User: ScpB, a subunit of the SMC-Scp complex from Candidatus Lokiarchaeota archaeon, offers a largely helical site where glutamates and lysines lie among hydrophobic side chains. How can an antibody cover the greasy patches while satisfying the charges beside them?

The target is: MENSLKNQIETIILQILYNEKSVKSTTLLVEKVLEKTFEEKITISEINIKEIINQMDKENKIHFTQKEGWRIHI

The starting antibody Fv is: VH: EVQLVESGGGLVQPGGSLRLSCAASGFSLSFADMHWVRQAPGKGLEWVASIDVLTGQTSYADSVKGRFTISADTSKNTAYLQMNSLRAEDTAVYYCAREKLLLVSGGFTVAILDYWGQGTLVTVSS VL: DIQMTQSPSSLSASVGDRVTITCRASQSIYSSLAWYQQKPGKAPKLLIYSYSNLASGVPSRFSGSRSGTDFTLTISSLQPEDFATYYCQQVNRYNGIWTFGQGTKVEIK

The two are predicted to dock like this:
């Protein structure tokens, strides 16, 4: 995956989570990312979005809990 | 090619336990959403449980909540359904299925089950 | 919980007939309804998603439509291979609960 595309998707994920505070499930987060990428004419797959989500979690940029879902890690 | 193969069905007494397996090939479970759907003999489809393998987040039908546990082992590329406190009404063919998120016009998405296994029969009888 | 009510429970029709199956949601699900076909002894197969989009390889005699919370599957000219049971399905994204209708069995005379 190209670094510029990865950076675009990471920015979208962070914007969604900043605005919404948390997103309850991975499927909902992927949905919101896909809605934004269609608006911006960016082509990306569900699996590639999940790969980016996983990497951001490993890098402590975002975090998942069963109670709150996905949110920005502070 | 994508394949899902269920196993572990059989005859069990009420109150007993059974673990079903769903072996996946042709894709990695690591980023999958996996489901169990059952069908009692001569009856319709009933959704049972799902797991987001990435996070371990699960959902259950009310009829099985507290008795069944869905899980996955990514090193074996296999999903499981642990069934405890079995009842006669749990008698069914159990299918595993893979969730797919499909894009539709306007940027919206819908979730469907795109690949199903062949099913494994669980009979709960005295 | 969202309930899906299918009608009829079964029907008999001749080859070439137009067949209509209805699924009603107990509350609004917008466009997020799918149809599955299941033949005896087989697992279900996706037929239609988002109420009107044909899955890959599905013949054009199948179509879907929506009016409010009523969804319709139509087979324009019934073929012998269409003998099957048909299920509608929805998912509530907020709680992750999936619901199928009770099924409609189509018998060919």
């Amino acid at each position: 995956m190209e670094n510029s595309l990865k950076n675009q998707i990471e920015t979208i994920i962070l914007q969604i989570l900043y605005n919404e505070k948390s997103v309850k499930s991975t499927t909902l987060l992927v949905e919101k990312v896909l809605e934004k990428t269609f608006e911006e004419k960016i082509t990306i797959s569900e699996i590639n979005i999940k790969e980016i989500i996983n990497q951001m979690d490993k890098e402590n940029k975002i975090h998942f809990t069963q109670k709150e879902g996905w949110r920005i890690h502070i | 090619e994508v394949q899902l193969v269920e196993s572990g069905g059989g005859l069990v007494q009420p109150g007993g336990s059974l673990r079903l397996s769903c072996a996946a090939s042709g894709f990695s479970l690591s980023f999958a959403d996996m489901h169990w759907v059952r069908q009692a003999p001569g009856k319709g489809l009933e959704w049972v449980a799902s797991i987001d393998v990435l996070t371990g987040q699960t959902s259950y039908a009310d009829s099985v909540k507290g008795r069944f546990t869905i899980s996955a082992d990514t090193s074996k590329n296999t999903a499981y359904l642990q069934m405890n406190s079995l009842r006669a009404e749990d008698t069914a063919v159990y299918y595993c299925a893979r969730e797919k998120l499909l894009l539709v016009s306007g940027g919206f998405t819908v979730a469907i089950l795109d690949y199903w296994g062949q099913g494994t029969l669980v009979t709960v009888s005295s | 919980d969202i309930q899906m009510t299918q009608s009829p429970s079964s029907l008999s029709a001749s080859v070439g007939d137009r067949v209509t199956i209805t699924c009603r949601a107990s509350q609004s699900i917008y466009s997020s309804l799918a149809w599955y076909q299941q033949k005896p002894g087989k697992a279900p197969k996706l037929l239609i998603y988002s109420y009107s989009n044909l899955a890959s390889g599905v013949p054009s005699r199948f179509s879907g439509s929506r009016s409010g919370t009523d969804f319709t599957l139509t087979i324009s000219s019934l073929q012998p291979e269409d003998f099957a049971t048909y299920y509608c399905q929805q998912v509530n994204r907020y709680n992750g609960i999936w619901t199928f209708g009770q099924g409609t069995k189509v018998e060919i005379k």

Advisor: Residues are numbered sequentially along each chain, not by an antibody scheme. All structures and outcomes here come from comparing computed models of the interface, not from measurement.

At the start, heavy-chain F31 lies against target I47, K50, E51 and N54, and heavy-chain D33 forms a salt bridge with K50. CDR-H2 meets target K24 to T26, F64 and W70, while CDR-H3 and light-chain R93 face the helix carrying target E31.

User: What does heavy-chain L102I/F108Y do in CDR-H3?

Advisor: L102I/F108Y is predicted to be advantageous, and this candidate becomes the working design. Position 102 has no stable target contact with either side chain, and both rings at 108 only graze target E35. Nearby, heavy-chain L101 gains packing on target T27, and heavy-chain T109 gains a backbone hydrogen bond to E35. The loop may settle differently, though neither edit can be credited alone.

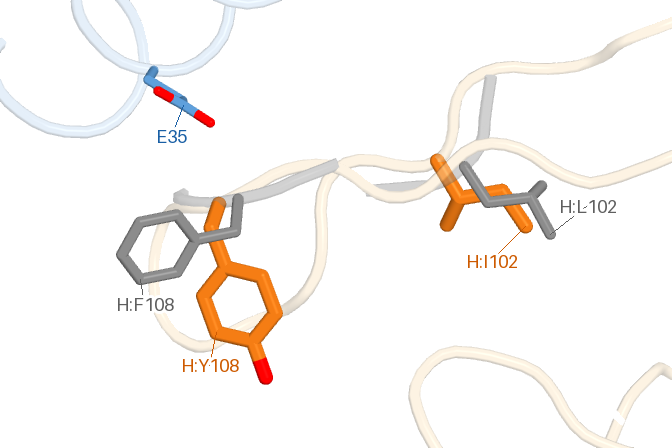
Heavy-chain L102I/F108Y is shown near target E35, with old side chains gray, new ones orange and target residues blue. Each close-up shows one of several predicted models, with close polar atoms joined by dashes; the discussion ignores those that don't recur across predictions.

User: And heavy-chain L101Y, in the same loop?

Advisor: L101Y gives a much poorer predicted binder. The leucine rests on target T27, V30 and E46 and makes a backbone hydrogen bond to E46. With tyrosine, the antibody cannot be placed reliably. A plausible inference is that the long, rigid ring does not fit this space.

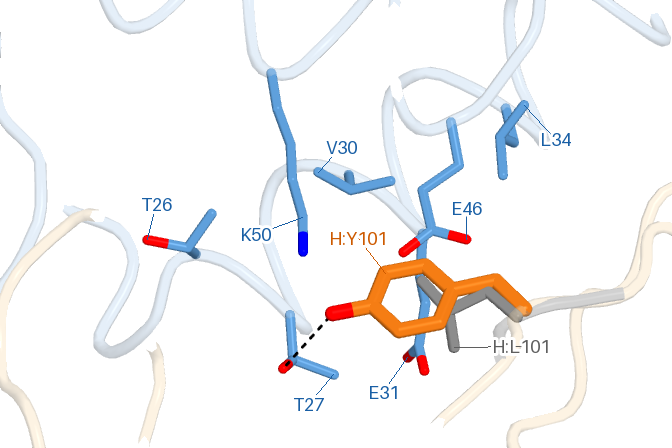
Heavy-chain L101Y is shown among target T27, V30, E31 and E46.

User: What about heavy-chain G56D/Q57R in CDR-H2?

Advisor: G56D/Q57R is predicted to be severely damaging. G56 only brushes target Q66, but Q57 hydrogen-bonds to the backbone of target K24 and lies against S25 and F64. The candidate has no dependable pose. Arginine may be a poor substitute for that neutral amide, but the new aspartate could also be responsible.

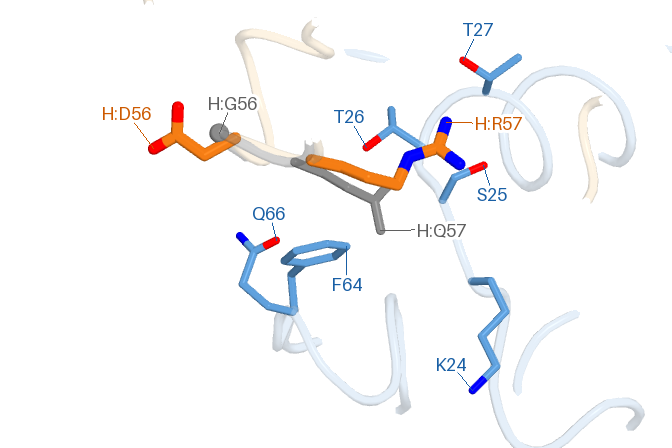
Heavy-chain G56D/Q57R is overlaid on the earlier pose, near target K24, S25, F64 and Q66.

User: How does heavy-chain L101Y/L103D fare?

Advisor: L101Y/L103D is a far poorer predicted binder, with no trustworthy placement. It replaces both the leucine on target T27, V30 and E46 and the one on target F38. A carboxylate is an unlikely partner for a phenyl ring, but L101Y is already very damaging alone, so the cost of L103D is unknown.

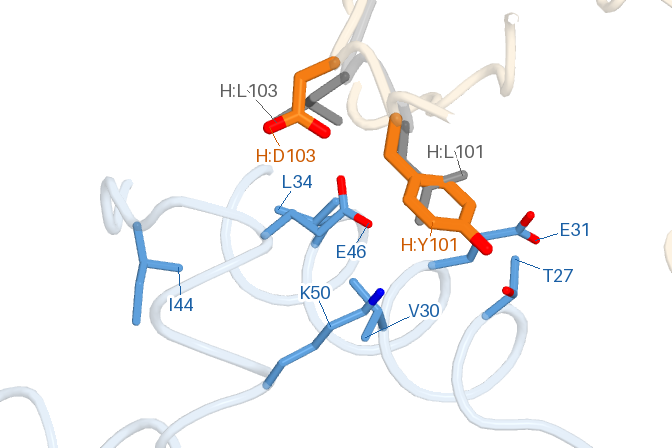
Heavy-chain L101Y/L103D is laid onto the earlier pose, beside target T27, V30, L34 and E46.

User: What happens with heavy-chain T55L?

Advisor: T55L is predicted to be highly damaging. This CDR-H2 threonine sits against target F64 and W70, with a backbone hydrogen bond to Q66. Leucine leaves the binding geometry uncertain. Although aromatic neighbours might seem to invite more hydrocarbon, the site probably needs threonine's compact shape or its hydroxyl.

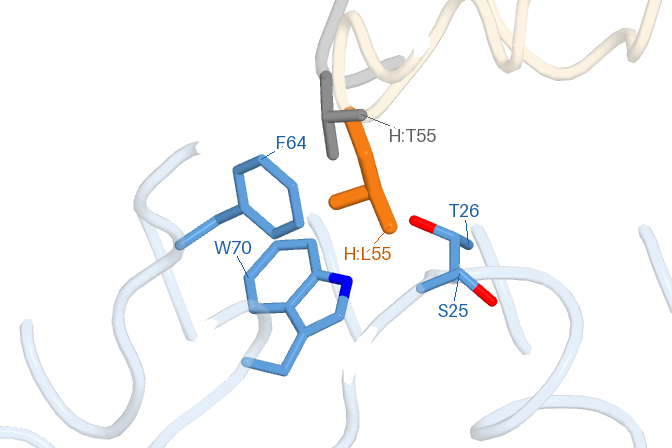
Heavy-chain T55L is superimposed on the earlier pose, with target S25, T26, F64 and W70.

User: And heavy-chain G56Q/V104M?

Advisor: G56Q/V104M makes a better predicted binder, and both edits join the working design. Before and after, position 56 only skims target Q66, and position 104 only skims target F38. The gain in contact is next door, where heavy-chain L103 now reaches target L34. The benefit may therefore be indirect, through fuller hydrophobic packing by CDR-H3.

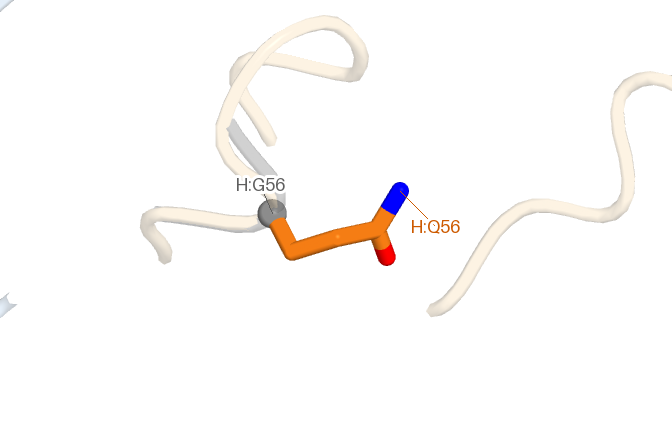
Heavy-chain G56Q is shown with no target residue close enough to draw.

User: What does heavy-chain E99Q do?

Advisor: E99Q is predicted to be advantageous and is carried forward. The CDR-H3 glutamate hardly reaches target T27, whereas glutamine hydrogen-bonds to it. Heavy-chain L101 and light-chain R93 gain packing on target E31, and heavy-chain L103 on E35, although heavy-chain T109 leaves target L34. The amide keeps glutamate's shape, adds a hydrogen-bond donor and removes a negative charge, which probably suits this glutamate-rich face.

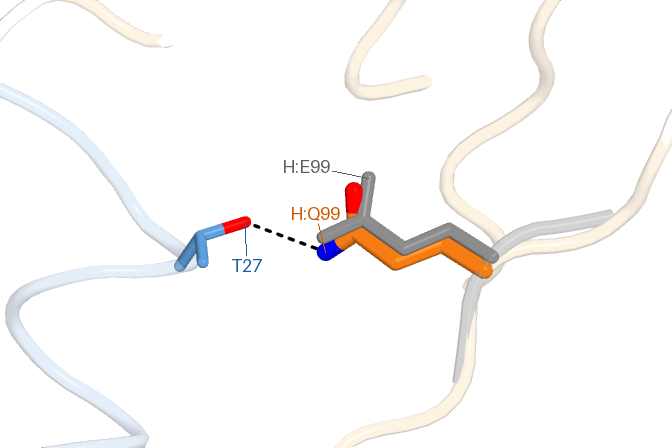
Heavy-chain E99Q is shown beside target T27.

User: What about heavy-chain L113F with light-chain Y30S?

Advisor: L113F/Y30S is predicted to be tolerated, with essentially no change, so the working design stays as it is. Neither position, in CDR-H3 and CDR-L1 respectively, holds a steady target contact before or after. Light-chain R93 loses its salt bridge with target E35 but also escapes the like charge of K32, and these changes may offset each other.

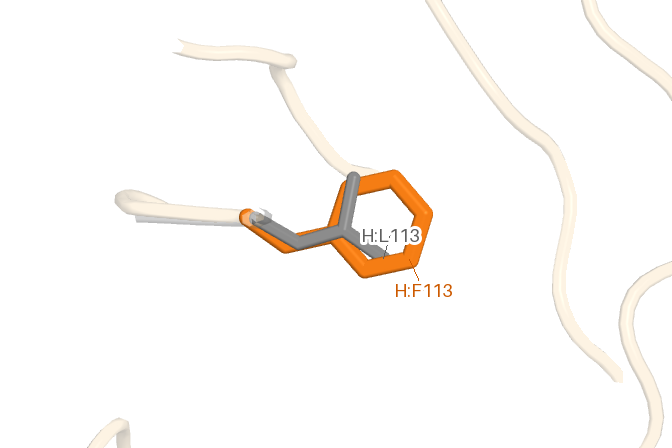
Heavy-chain L113F appears without any target residue in drawing range.

User: How about heavy-chain D52Y/L103G?

Advisor: For D52Y/L103G, the prediction is strongly damaging. D52 in CDR-H2 hydrogen-bonds to target T26, and L103 covers target L34, E35 and F38. No reliable complex emerges after the edits. Crowding at the polar contact and loss of the hydrophobic cover are both plausible causes.

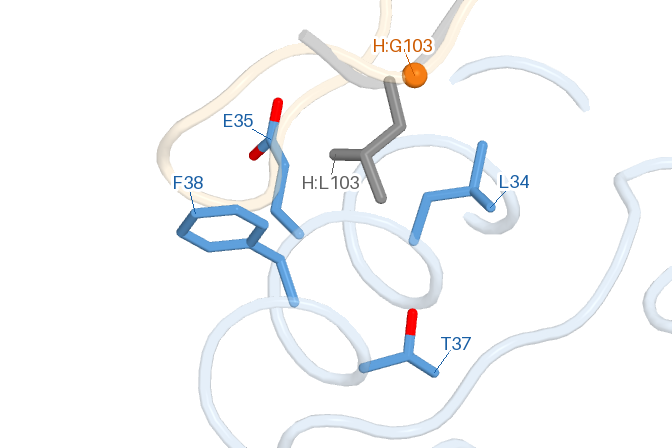
Heavy-chain L103G is overlaid on the earlier pose, with target L34, E35, T37 and F38.

User: What follows from heavy-chain L54V?

Advisor: L54V yields a much poorer predicted binder. Leucine leans on target N54, while valine touches T26 and K50 instead. Heavy-chain D52 gains packing on target T26, but heavy-chain T55 loses its backbone hydrogen bond to target Q66. The shorter, beta-branched side chain seems to reseat CDR-H2, so new contacts need not mean a better fit.

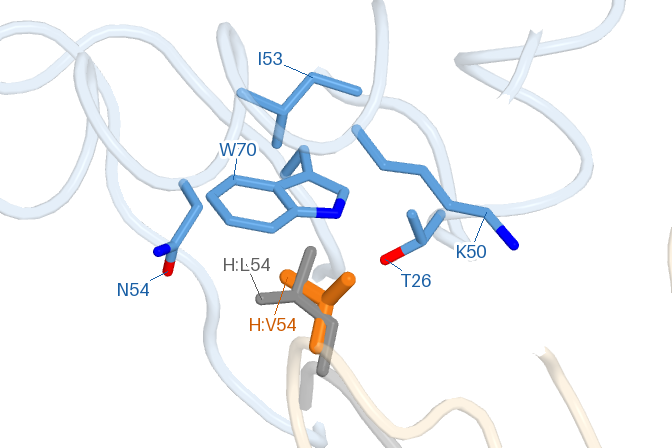
Heavy-chain L54V is shown among target T26, K50, I53, N54 and W70.

User: And heavy-chain M104V/Y108F, which restores two starting residues?

Advisor: M104V/Y108F is predicted to be tolerated and about neutral, and the working design keeps M104 and Y108. In either form, these positions only graze target F38 and E35, respectively. This hints that their earlier partners, heavy-chain G56Q and L102I, matter more, although neither is tested alone.

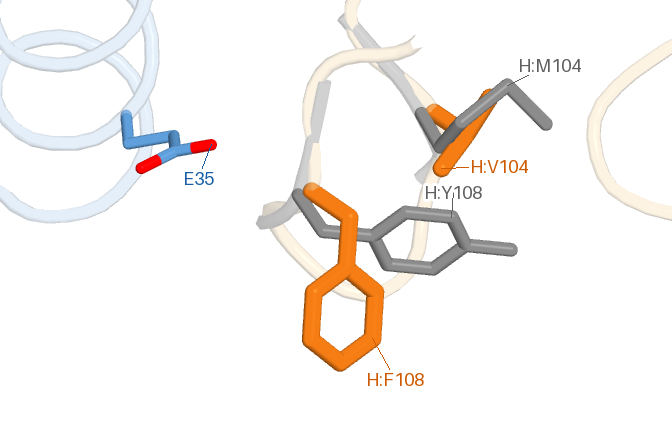
Heavy-chain M104V/Y108F is shown near target E35.

User: What does heavy-chain F31G/D33Y do in CDR-H1?

Advisor: F31G/D33Y is a far poorer predicted binder. F31 spreads over target I47, K50, E51 and N54. D33 pairs with K50 and hydrogen-bonds to target T27, despite lying near the like charge of E46. The candidate has no well-defined pose. It gives up both a broad ring and a complementary charge, and either loss could matter.

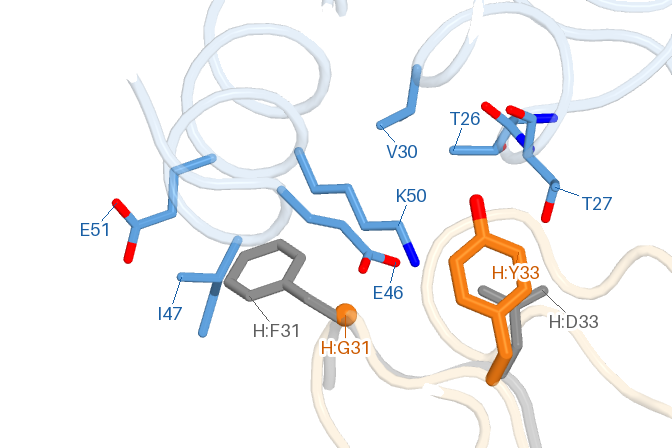
Heavy-chain F31G/D33Y is laid onto the earlier pose, near target T27, E46, I47, K50 and E51.

User: How does heavy-chain L101F/G107P compare?

Advisor: L101F/G107P is predicted to be very damaging. Phenylalanine keeps leucine's packing on target T27, V30, E31 and E46, but not the backbone hydrogen bond to E46. Proline presses on target E35, which glycine only brushes, and heavy-chain T109 gains a hydrogen bond to E31. However, heavy-chain Q99 loses its bond to target T27, and heavy-chain F31 and L103 lose packing on target I47 and E35, respectively. The ring, the stiffer backbone or both may displace the loop.

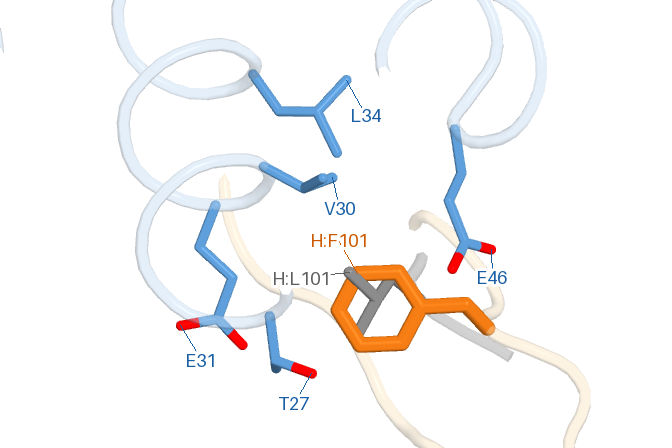
Heavy-chain L101F is shown with target T27, V30, E31, L34 and E46.

User: And heavy-chain L101W?

Advisor: With L101W, the candidate is a much poorer predicted binder. Tryptophan still touches target T27, E31 and E46, but loses V30 and the backbone hydrogen bond to E46. Heavy-chain Q99 loses its bond to T27, and heavy-chain L103 comes off target E35. Separating heavy-chain D33 from the like charge of E46 does not compensate. The bulky indole probably keeps the loop from seating.

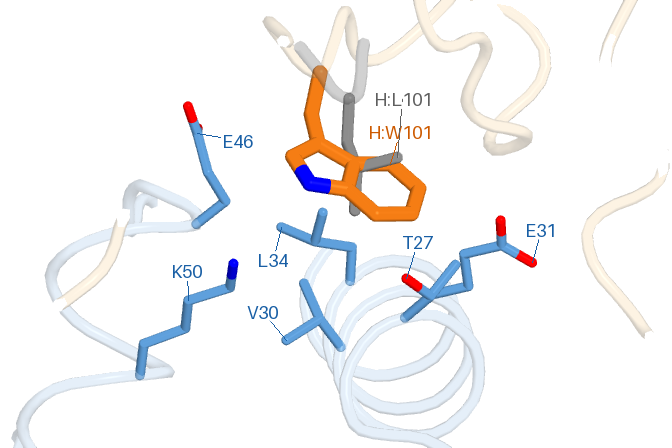
Heavy-chain L101W is shown among target T27, V30, E31 and E46.

User: What about heavy-chain T55G/L101D?

Advisor: T55G/L101D is predicted to be severely damaging, and no credible pose results. Glycine removes the side chain lying on target F64 and W70. Aspartate puts a negative charge where leucine sits by target V30, between E31 and E46. Repulsion there is plausible, but the two effects cannot be separated.

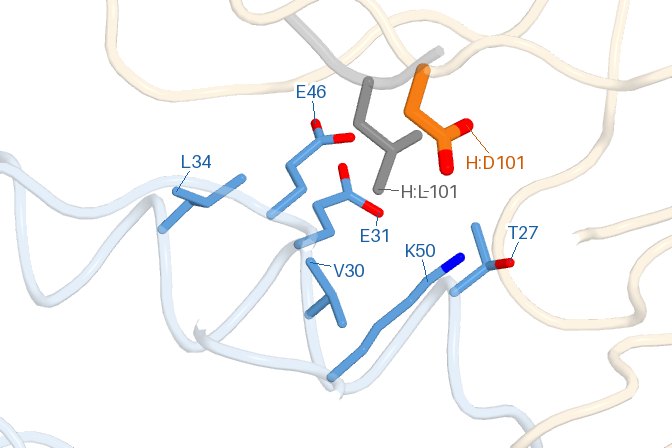
Heavy-chain L101D is shown beside target V30, E31, E46 and K50.

User: What does heavy-chain T55D do together with light-chain R93K?

Advisor: T55D/R93K gives a poorer predicted binder and is not kept. Aspartate retains target F64 and the backbone bond to Q66 and adds hydrogen bonds to T26, but loses W70. Heavy-chain D52 trades its bond to T26 for a salt bridge with target K50, which heavy-chain L54 now also touches, and heavy-chain Q99 loses its bond to target T27. In CDR-L3, arginine bridges target E31 and E35 and lies on L28, whereas lysine holds only E31. Rearranged hydrogen bonds and the loss of arginine's broad charged group may both contribute.

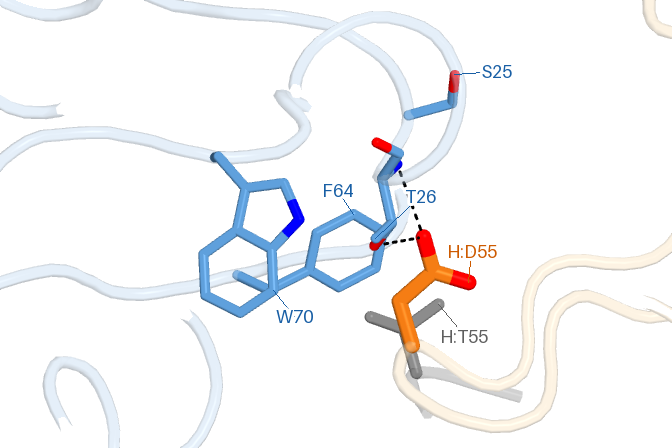
Heavy-chain T55D is shown with target S25, T26, F64 and W70.

User: Which design comes out best, and what does this target want?

Advisor: The best carries heavy-chain G56Q/E99Q/L102I/V104M/F108Y with the light chain unchanged. It is a far better predicted binder than the start, with a confidently modelled interface.

Its sequence is: VH: EVQLVESGGGLVQPGGSLRLSCAASGFSLSFADMHWVRQAPGKGLEWVASIDVLTQQTSYADSVKGRFTISADTSKNTAYLQMNSLRAEDTAVYYCARQKLILMSGGYTVAILDYWGQGTLVTVSS VL: DIQMTQSPSSLSASVGDRVTITCRASQSIYSSLAWYQQKPGKAPKLLIYSYSNLASGVPSRFSGSRSGTDFTLTISSLQPEDFATYYCQQVNRYNGIWTFGQGTKVEIK

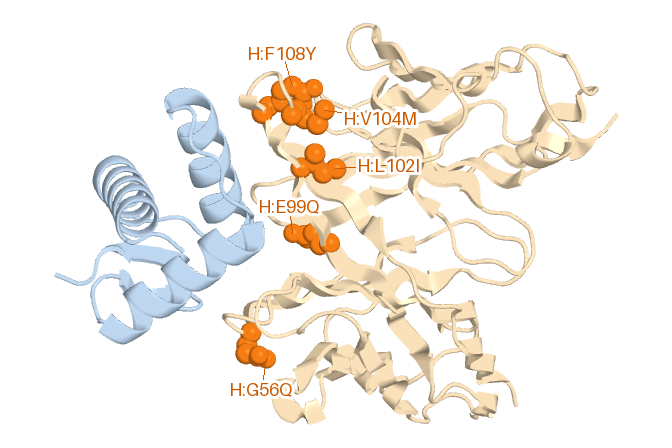
The final complex shows the target in pale blue and the binder in pale orange, with side chains that differ from the start as orange spheres.

The predictions favor leucine at heavy-chain 101 against target V30, compact threonine at heavy-chain 55 against target F64 and W70, leucine at heavy-chain 54 against target N54, and a neutral amide at heavy-chain 99 for target T27.

With less certainty, since the evidence comes from paired edits, they favor keeping aromatic F31, acidic D33 and D52, polar Q57 and hydrophobic L103 in the heavy chain, plus light-chain R93 across target E31 and E35. Heavy-chain T109 also meets those glutamates but is never varied.

Positions with little direct contact, such as heavy-chain 102, 104 and 108, leave room for conservative edits. In the heavy-chain contact core, the predictions argue against aromatic rings and probably negative charge at 101, leucine at 55, valine at 54, and combinations that strip packing side chains down to glycine.